# Side-chain changes in a minibinder against UPF0102 protein SMC1_02305

The target was the bacterial UPF0102 protein SMC1_02305.

Target sequence: MRSCRLGGQHNRALGNAGEELAVRWLTDHGFRVVARNLRTSYGELDVVAEKNGHVHVVEVKTRSGIGYGSPLEAIDHRKQEHLRRSTMAALAAGVPGLTRPTRGIHIDAMSILMSDGAAPCIEFLEDVLA

Starting binder: MSDKEFGRELAKLIAEMLKKNSGEDISPDDFDFDMGKSGPEVFRDALRALIKIGYEVTLDEGEQIYDLVQAVFKEYEKEKKQ

Predicted complex (target, then binder):
Amino acid sequence: MRSCRLGGQHNRALGNAGEELAVRWLTDHGFRVVARNLRTSYGELDVVAEKNGHVHVVEVKTRSGIGYGSPLEAIDHRKQEHLRRSTMAALAAGVPGLTRPTRGIHIDAMSILMSDGAAPCIEFLEDVLA
Amino acid sequence: MSDKEFGRELAKLIAEMLKKNSGEDISPDDFDFDMGKSGPEVFRDALRALIKIGYEVTLDEGEQIYDLVQAVFKEYEKEKKQ
């Protein structure tokens, strides 16, 4: 599912807007968002959500501008390592609002392209670290 | 089977799966499961033990651990009803 919006900001404000769009999109698509910006000893998780008894850790990338090709790029190896470790640390500590064991653990990616004069373009890809 | 024996059997199953998947030398002794807890709590304890020793569990391995905990608890609950 995709819709496009252009925004020209490269800072905290752009990231905050992207995270709000991500939470809204996930909620509209049947996820229950249980945590945002969850800090762990290994790093921060952007969004933690649950759907059908599965936990989805969603990495959110917000960009501005127009480009060809996929807005989703491979997460580099070091970032992948940090995401996996942060996910396990969060699950071990118990995520607030997540009171049940998960049937599955997923790390997903969401790319949000902010576009001037158009709706944001959102792409969601599950299990990017499988 | 006693509570301790069930906890030890679960630890063996998890360690064997992880050694097969990673080749790393994981010992059942790295786990100390309390079968008096709920299955969900024991799942968290398994992940906590692995994080403590620096083992990086794959996403697929997390699901396998979850399934193993459920299976062992199913047998454990059957024996407690006898």

Every structure and every effect on binding described here was predicted computationally, and none was measured.

## p.Pro40Phe/p.Gly62Tyr/p.Glu63Phe/p.Tyr66Trp

Modelled with the target, p.Pro40Phe/p.Gly62Tyr/p.Glu63Phe/p.Tyr66Trp seemed a stronger binder than the starting design and became the reference. The start had no reliable placement. Now Phe40, in binder helix 2, lay against the target's Thr99–Pro101 loop. From helix 3, Tyr62 met target Met88, Leu91, Thr102 and Ile105, Phe63 met Arg103, and Trp66 met Pro101. Aromatic rings plausibly suited this partly hydrophobic surface, though no change could be credited individually.

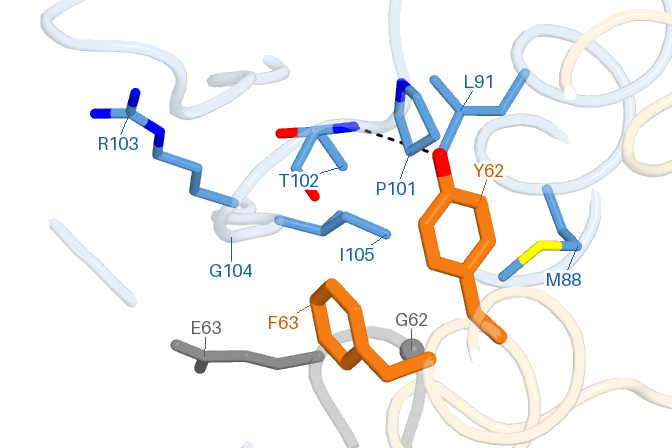
Binder changes p.Gly62Tyr/p.Glu63Phe near target Met88, Leu91 and Pro101–Ile105, with old side chains gray, new ones orange and target residues blue. In every panel, a dashed line is a polar contact in that particular model; the text goes by what most predictions agree on, which may be fewer bonds.

## p.Arg48Gly/p.Ala71Ser

My read on p.Arg48Gly/p.Ala71Ser was a probable gain in predicted affinity, and both changes were carried forward. Arg48, in binder helix 2, had touched target Ala92 and hydrogen-bonded to its backbone, whereas glycine only grazed it. Position 71, in helix 3, made no lasting target contact either way. The contacts did not explain the gain.

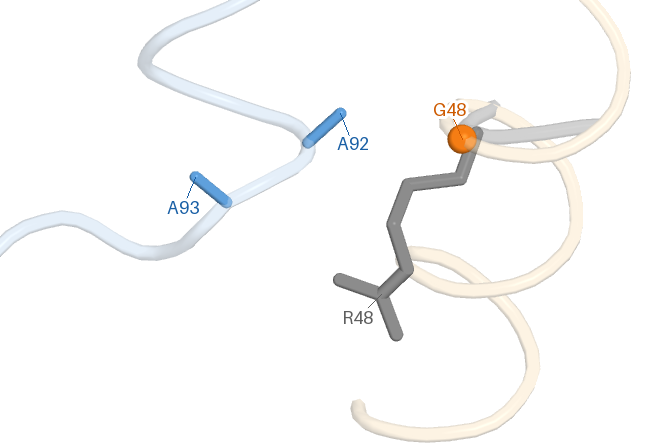
Binder change p.Arg48Gly beside target Ala92 and Ala93.

## p.Arg44Tyr/p.Ile51Val/p.Glu56Trp/p.Tyr62His

For p.Arg44Tyr/p.Ile51Val/p.Glu56Trp/p.Tyr62His, predicted binding deteriorated sharply, and the reference stood. The variant could not be placed reliably. In helix 2, binder Arg44 had contacted target Ala92–Gly94, and Ile51 had covered target Tyr42, Met88 and Ala89. The binder's loop residue Glu56 had formed a salt bridge with target Arg85, and Tyr62 had hydrogen-bonded to the backbone of target Thr102. Disturbing any of these might have mattered.

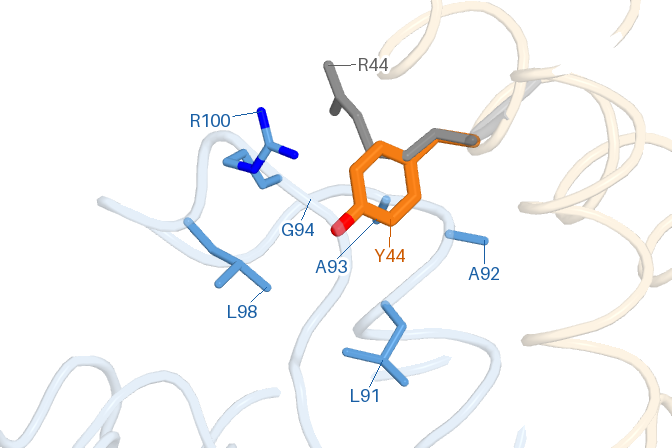
Binder change p.Arg44Tyr, overlaid on the reference pose near target Leu91–Gly94, Leu98 and Arg100.

## p.Phe40Val

Basically, p.Phe40Val pushed predicted binding far downward, leaving no credible pose, and was dropped. The binder's Phe40 had spanned target Thr99, Arg100 and Pro101. I suspect valine was too short to cover that loop adequately.

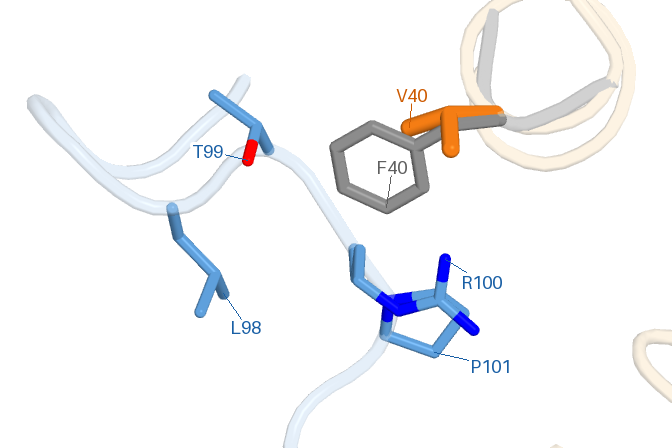
Binder change p.Phe40Val, overlaid on the reference pose beside target Leu98–Pro101.

## p.Phe43Ile/p.Leu47Glu/p.Glu56Gln/p.Val57Glu

With p.Phe43Ile/p.Leu47Glu/p.Glu56Gln/p.Val57Glu, much predicted affinity was lost, so the reference stayed. No dependable complex emerged. Binder Phe43 had rested on target Pro101, while Leu47 in helix 2 and Val57 in the following loop both touched target Met88. Putting carboxylates against methionine was probably costly, though the other changes may have contributed.

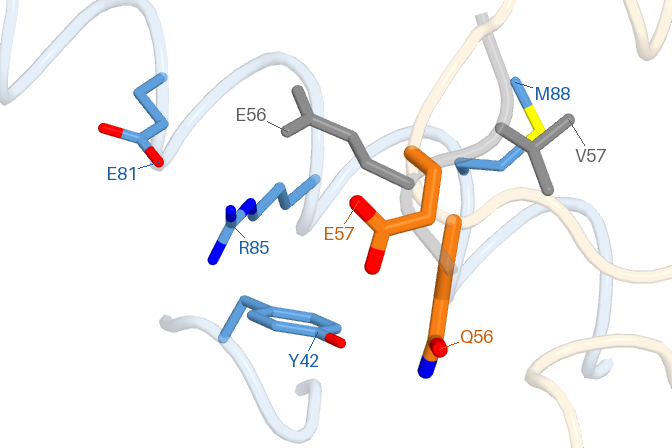
Binder changes p.Glu56Gln/p.Val57Glu, overlaid on the reference pose near target Tyr42, Glu81, Arg85 and Met88.

## p.Ile51Ala/p.Tyr62Gly/p.Trp66Leu/p.Asp67Glu

The p.Ile51Ala/p.Tyr62Gly/p.Trp66Leu/p.Asp67Glu variant looked a much weaker binder in the model and was discarded. Its placement was uncertain. Shrinking binder Ile51, Tyr62 and Trp66 presumably uncovered target Met88 and Pro101, while Asp67 had made no stable target contact.

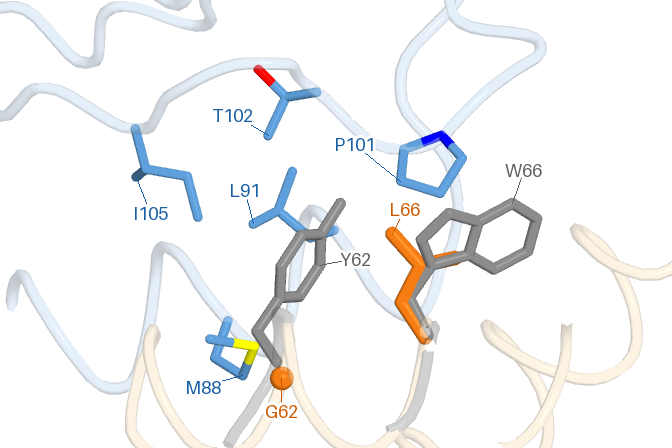
Binder changes p.Tyr62Gly/p.Trp66Leu, overlaid on the reference pose near target Met88, Leu91, Pro101, Thr102 and Ile105.

## p.Leu59Gln

I read p.Leu59Gln as a large gain in predicted affinity, and it became the reference. Leu59, in binder helix 3, had simply leaned on Ile105 in a target strand. Glutamine kept that contact and added a hydrogen bond to the Ile105 backbone, likely satisfying a polar group that leucine could not. Elsewhere, binder Phe63 regained contact with target Arg103, and Arg44 lost a hydrogen bond to the backbone of target Ala93.

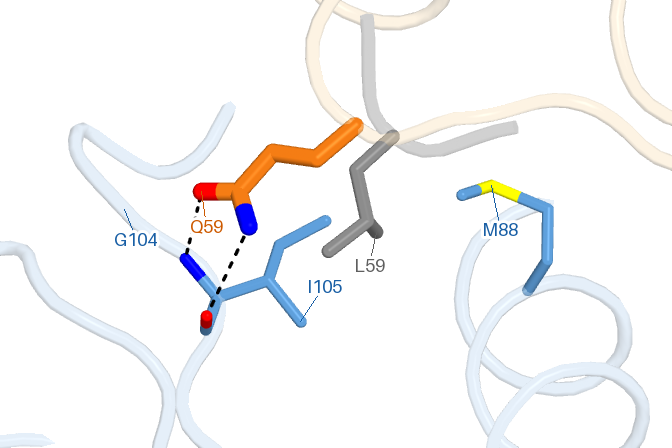
Binder change p.Leu59Gln beside target Met88, Gly104 and Ile105.

## p.Leu47Thr/p.Glu56Met

For p.Leu47Thr/p.Glu56Met, computed binding worsened greatly, and neither change was kept. Binder Thr47 hydrogen-bonded to the backbone of target Ala92 but lost leucine's contact with Met88. Met56 reached target Tyr42 and Arg85, removing a like-charge approach to Glu81. Although binder Gln59 and Phe63 found extra contacts, Gln59 lost its hydrogen bond, Phe43 left target Pro101 and Val57 left Met88. Those losses apparently outweighed the gains.

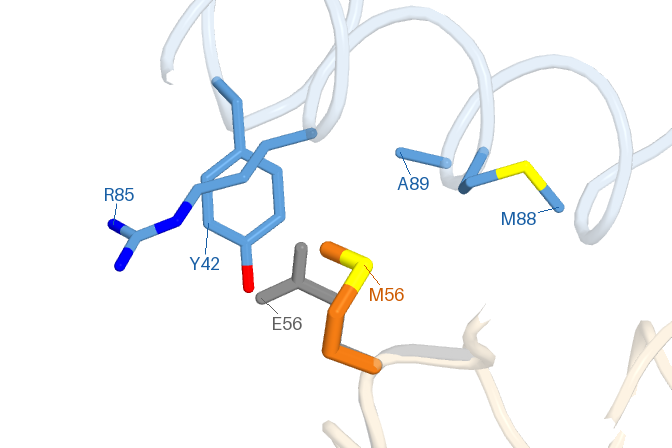
Binder change p.Glu56Met near target Tyr42, Arg85, Met88 and Ala89, with the old binder overlaid on the new pose.

## p.Tyr62Arg

On its own, p.Tyr62Arg drove predicted binding steeply down and was rejected. No convincing pose remained. Binder Tyr62 had fitted among target Met88, Leu91, Pro101, Thr102 and Ile105 while hydrogen-bonding to the Thr102 backbone. Arginine can donate hydrogen bonds too, but a flexible, charged chain probably suited this largely nonpolar site poorly.

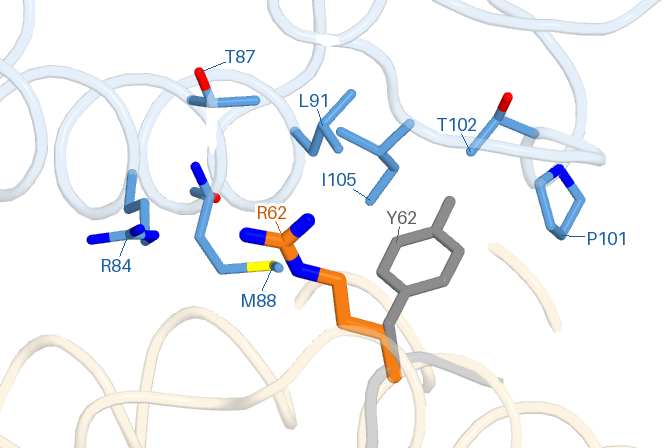
Binder change p.Tyr62Arg, overlaid on the reference pose near target Met88, Leu91, Pro101, Thr102 and Ile105.

## p.Val57Trp/p.Gln59Ile/p.Tyr62Ala/p.Trp66Tyr

As a result of p.Val57Trp/p.Gln59Ile/p.Tyr62Ala/p.Trp66Tyr, expected affinity fell heavily, and the reference held. The binder had no settled position. Neither Ile59 nor Ala62 could supply the side-chain hydrogen bonds previously made to the target backbone, and Trp57 may have crowded target Met88. The effect of the smaller ring at binder position 66 could not be separated.

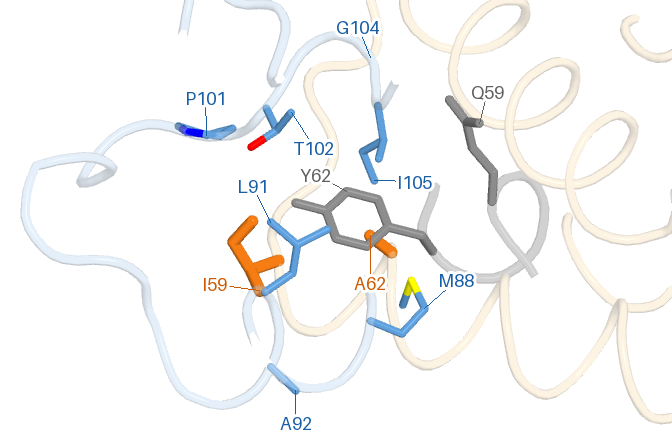
Binder changes p.Tyr62Ala/p.Gln59Ile near target Met88, Leu91, Pro101, Thr102 and Ile105.

## p.Phe40Trp/p.Ile51Leu

In the modelled complex, p.Phe40Trp/p.Ile51Leu seemed a weaker binder and was not retained. Binder Trp40 touched the same target residues as phenylalanine. Leu51 kept a backbone hydrogen bond to target Tyr42 but lost Met88, and binder Tyr62 slipped off target Met88 and Leu91. Arg44 recovered its bond to target Ala93, but looser packing around Met88 probably mattered more.

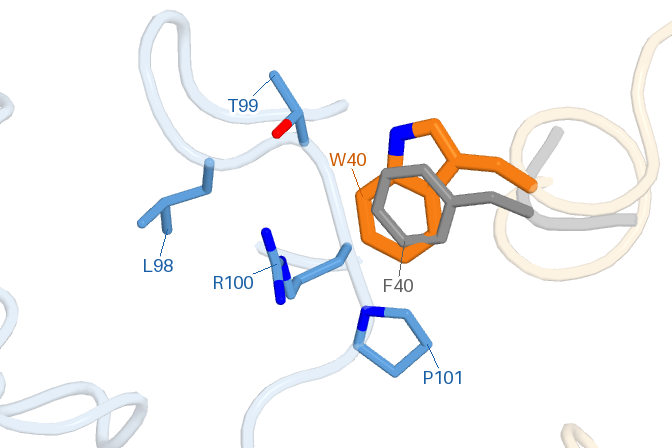
Binder change p.Phe40Trp beside target Leu98–Pro101.

## p.Leu47Val

My reading of p.Leu47Val was a large loss of predicted affinity, so leucine stayed. Binder Leu47 had bridged target Met88 and Ala92, but valine held neither. The pose shifted, taking binder Phe43 off target Pro101 and Val57 off Met88, and breaking Tyr62's bond to Thr102. Leucine's reach apparently helped seat the whole interface.

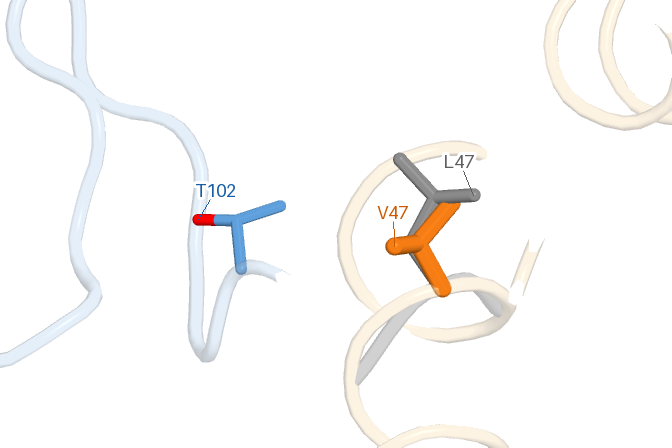
Binder change p.Leu47Val with target Thr102, the old binder overlaid on the new pose.

## p.Phe43Tyr/p.Glu56Asp

For p.Phe43Tyr/p.Glu56Asp, modelled binding declined severely, and both changes were dropped. The complex became uncertain. Binder Tyr43 added a hydroxyl to the ring that had touched target Pro101, while Asp56 shortened the acidic side chain near target Glu81. The contacts did not reveal why such conservative changes cost so much.

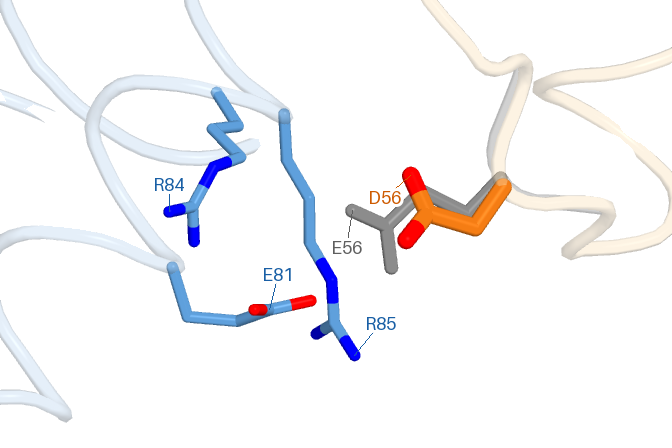
Binder change p.Glu56Asp, overlaid on the reference pose near target Glu81, Arg84 and Arg85.

## p.Phe40Ile/p.Glu56Ala

Essentially, p.Phe40Ile/p.Glu56Ala moved predicted binding nowhere, and the reference was kept. Binder Ile40 retained only target Pro101, while Ala56 removed the negative charge near target Glu81. Binder Arg44 and Gly54 gained hydrogen bonds to target Leu98 and Arg85, respectively. Reduced loop coverage may have been offset by those bonds or by relieved repulsion.

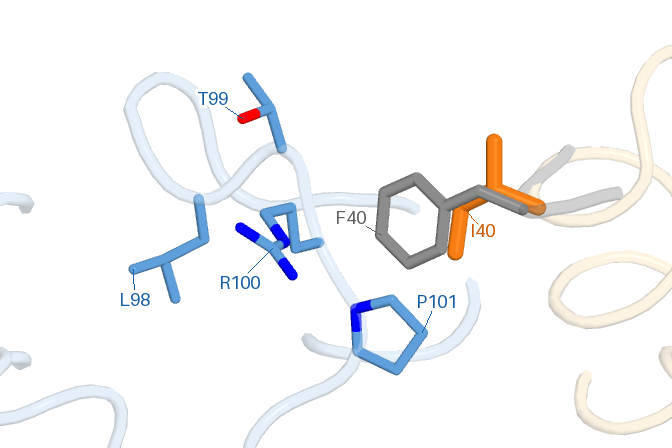
Binder change p.Phe40Ile beside target Leu98–Pro101.

## p.Phe40Asp/p.Thr58Ser/p.Gln59Leu/p.Tyr62Gly

Through p.Phe40Asp/p.Thr58Ser/p.Gln59Leu/p.Tyr62Gly, a great deal of computed affinity was lost, and the design was set aside. No trustworthy pose survived. The binder's loop residue Thr58 had only brushed target Met88, so removing two aromatic rings and the Gln59 amide was the likelier explanation.

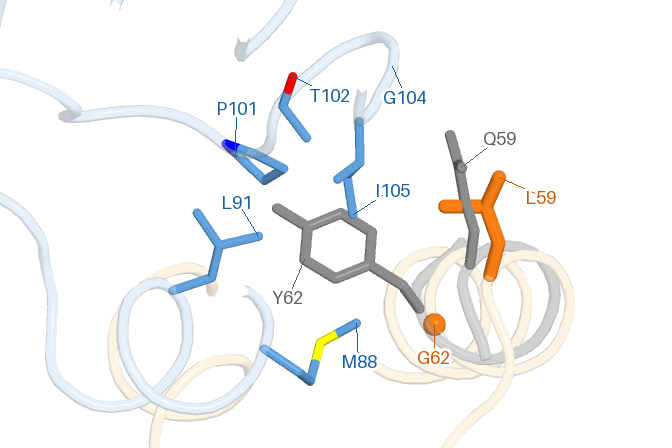
Binder changes p.Gln59Leu/p.Tyr62Gly, overlaid on the reference pose near target Met88, Leu91, Pro101, Thr102 and Ile105.

## p.Leu47Phe/p.Ile51Tyr/p.Glu56Lys/p.Tyr62Leu

The p.Leu47Phe/p.Ile51Tyr/p.Glu56Lys/p.Tyr62Leu variant appeared a far weaker binder when modelled and was not adopted. It lacked a reliable placement. Rings at binder positions 47 and 51 may have crowded target Met88, and Leu62 lacked tyrosine's hydroxyl. Any benefit of Lys56 near target Glu81 could not be seen.

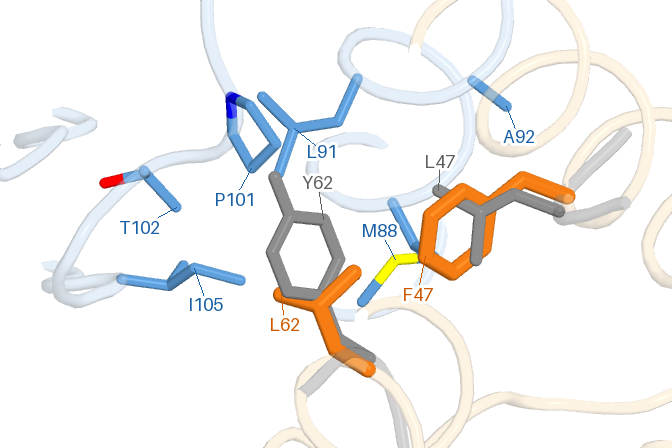
Binder changes p.Tyr62Leu/p.Leu47Phe, overlaid on the reference pose near target Met88, Leu91, Ala92, Pro101 and Ile105.

## p.Arg44Leu

I took p.Arg44Leu as a major loss of predicted affinity, and arginine stayed. The variant had no well-defined pose. Binder Arg44 had lain against target Ala92 and Gly94, and in some designs had hydrogen-bonded to nearby backbone. Leucine may have lacked the necessary length or polar tip.

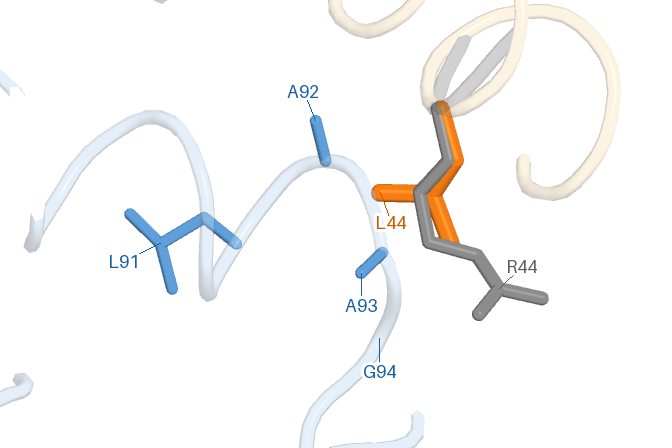
Binder change p.Arg44Leu, overlaid on the reference pose beside target Leu91–Gly94.

## What this target wants from a binder

The best design combined p.Pro40Phe/p.Arg48Gly/p.Leu59Gln/p.Gly62Tyr/p.Glu63Phe/p.Tyr66Trp/p.Ala71Ser. It had a confidently modelled interface and far better predicted binding than the start.

Final binder: MSDKEFGRELAKLIAEMLKKNSGEDISPDDFDFDMGKSGFEVFRDALGALIKIGYEVTQDEYFQIWDLVQSVFKEYEKEKKQ

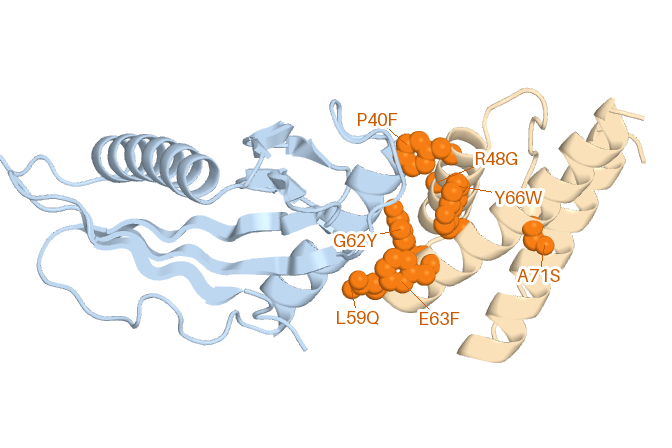
The final complex, with the target pale blue, the binder pale orange and side chains differing from the start as orange spheres.

The predictions favored a close hydrophobic fit around target Met88 and Pro101, with polar groups reaching the target backbone. Single changes gave the clearest support for binder Tyr62 in the largely nonpolar site by Thr102, Gln59 at Ile105, Leu47 across Met88 and Ala92, Arg44 beside Gly94, and Phe40 on the Thr99–Pro101 loop. Isoleucine at binder position 40 was tolerated alongside Ala56.

Binder Ile51 and Val57 on target Met88, Phe43 and Trp66 on Pro101, and Phe63 on Arg103 completed the packing, but were changed only in combinations. Binder Glu56 looked replaceable.

The predictions argued against valine at binder positions 40 and 47, leucine at 44 and 59, and arginine at 62. More broadly, they favored keeping the packing around target Met88 and the hydrogen bonds to the Thr102 and Ile105 backbone intact.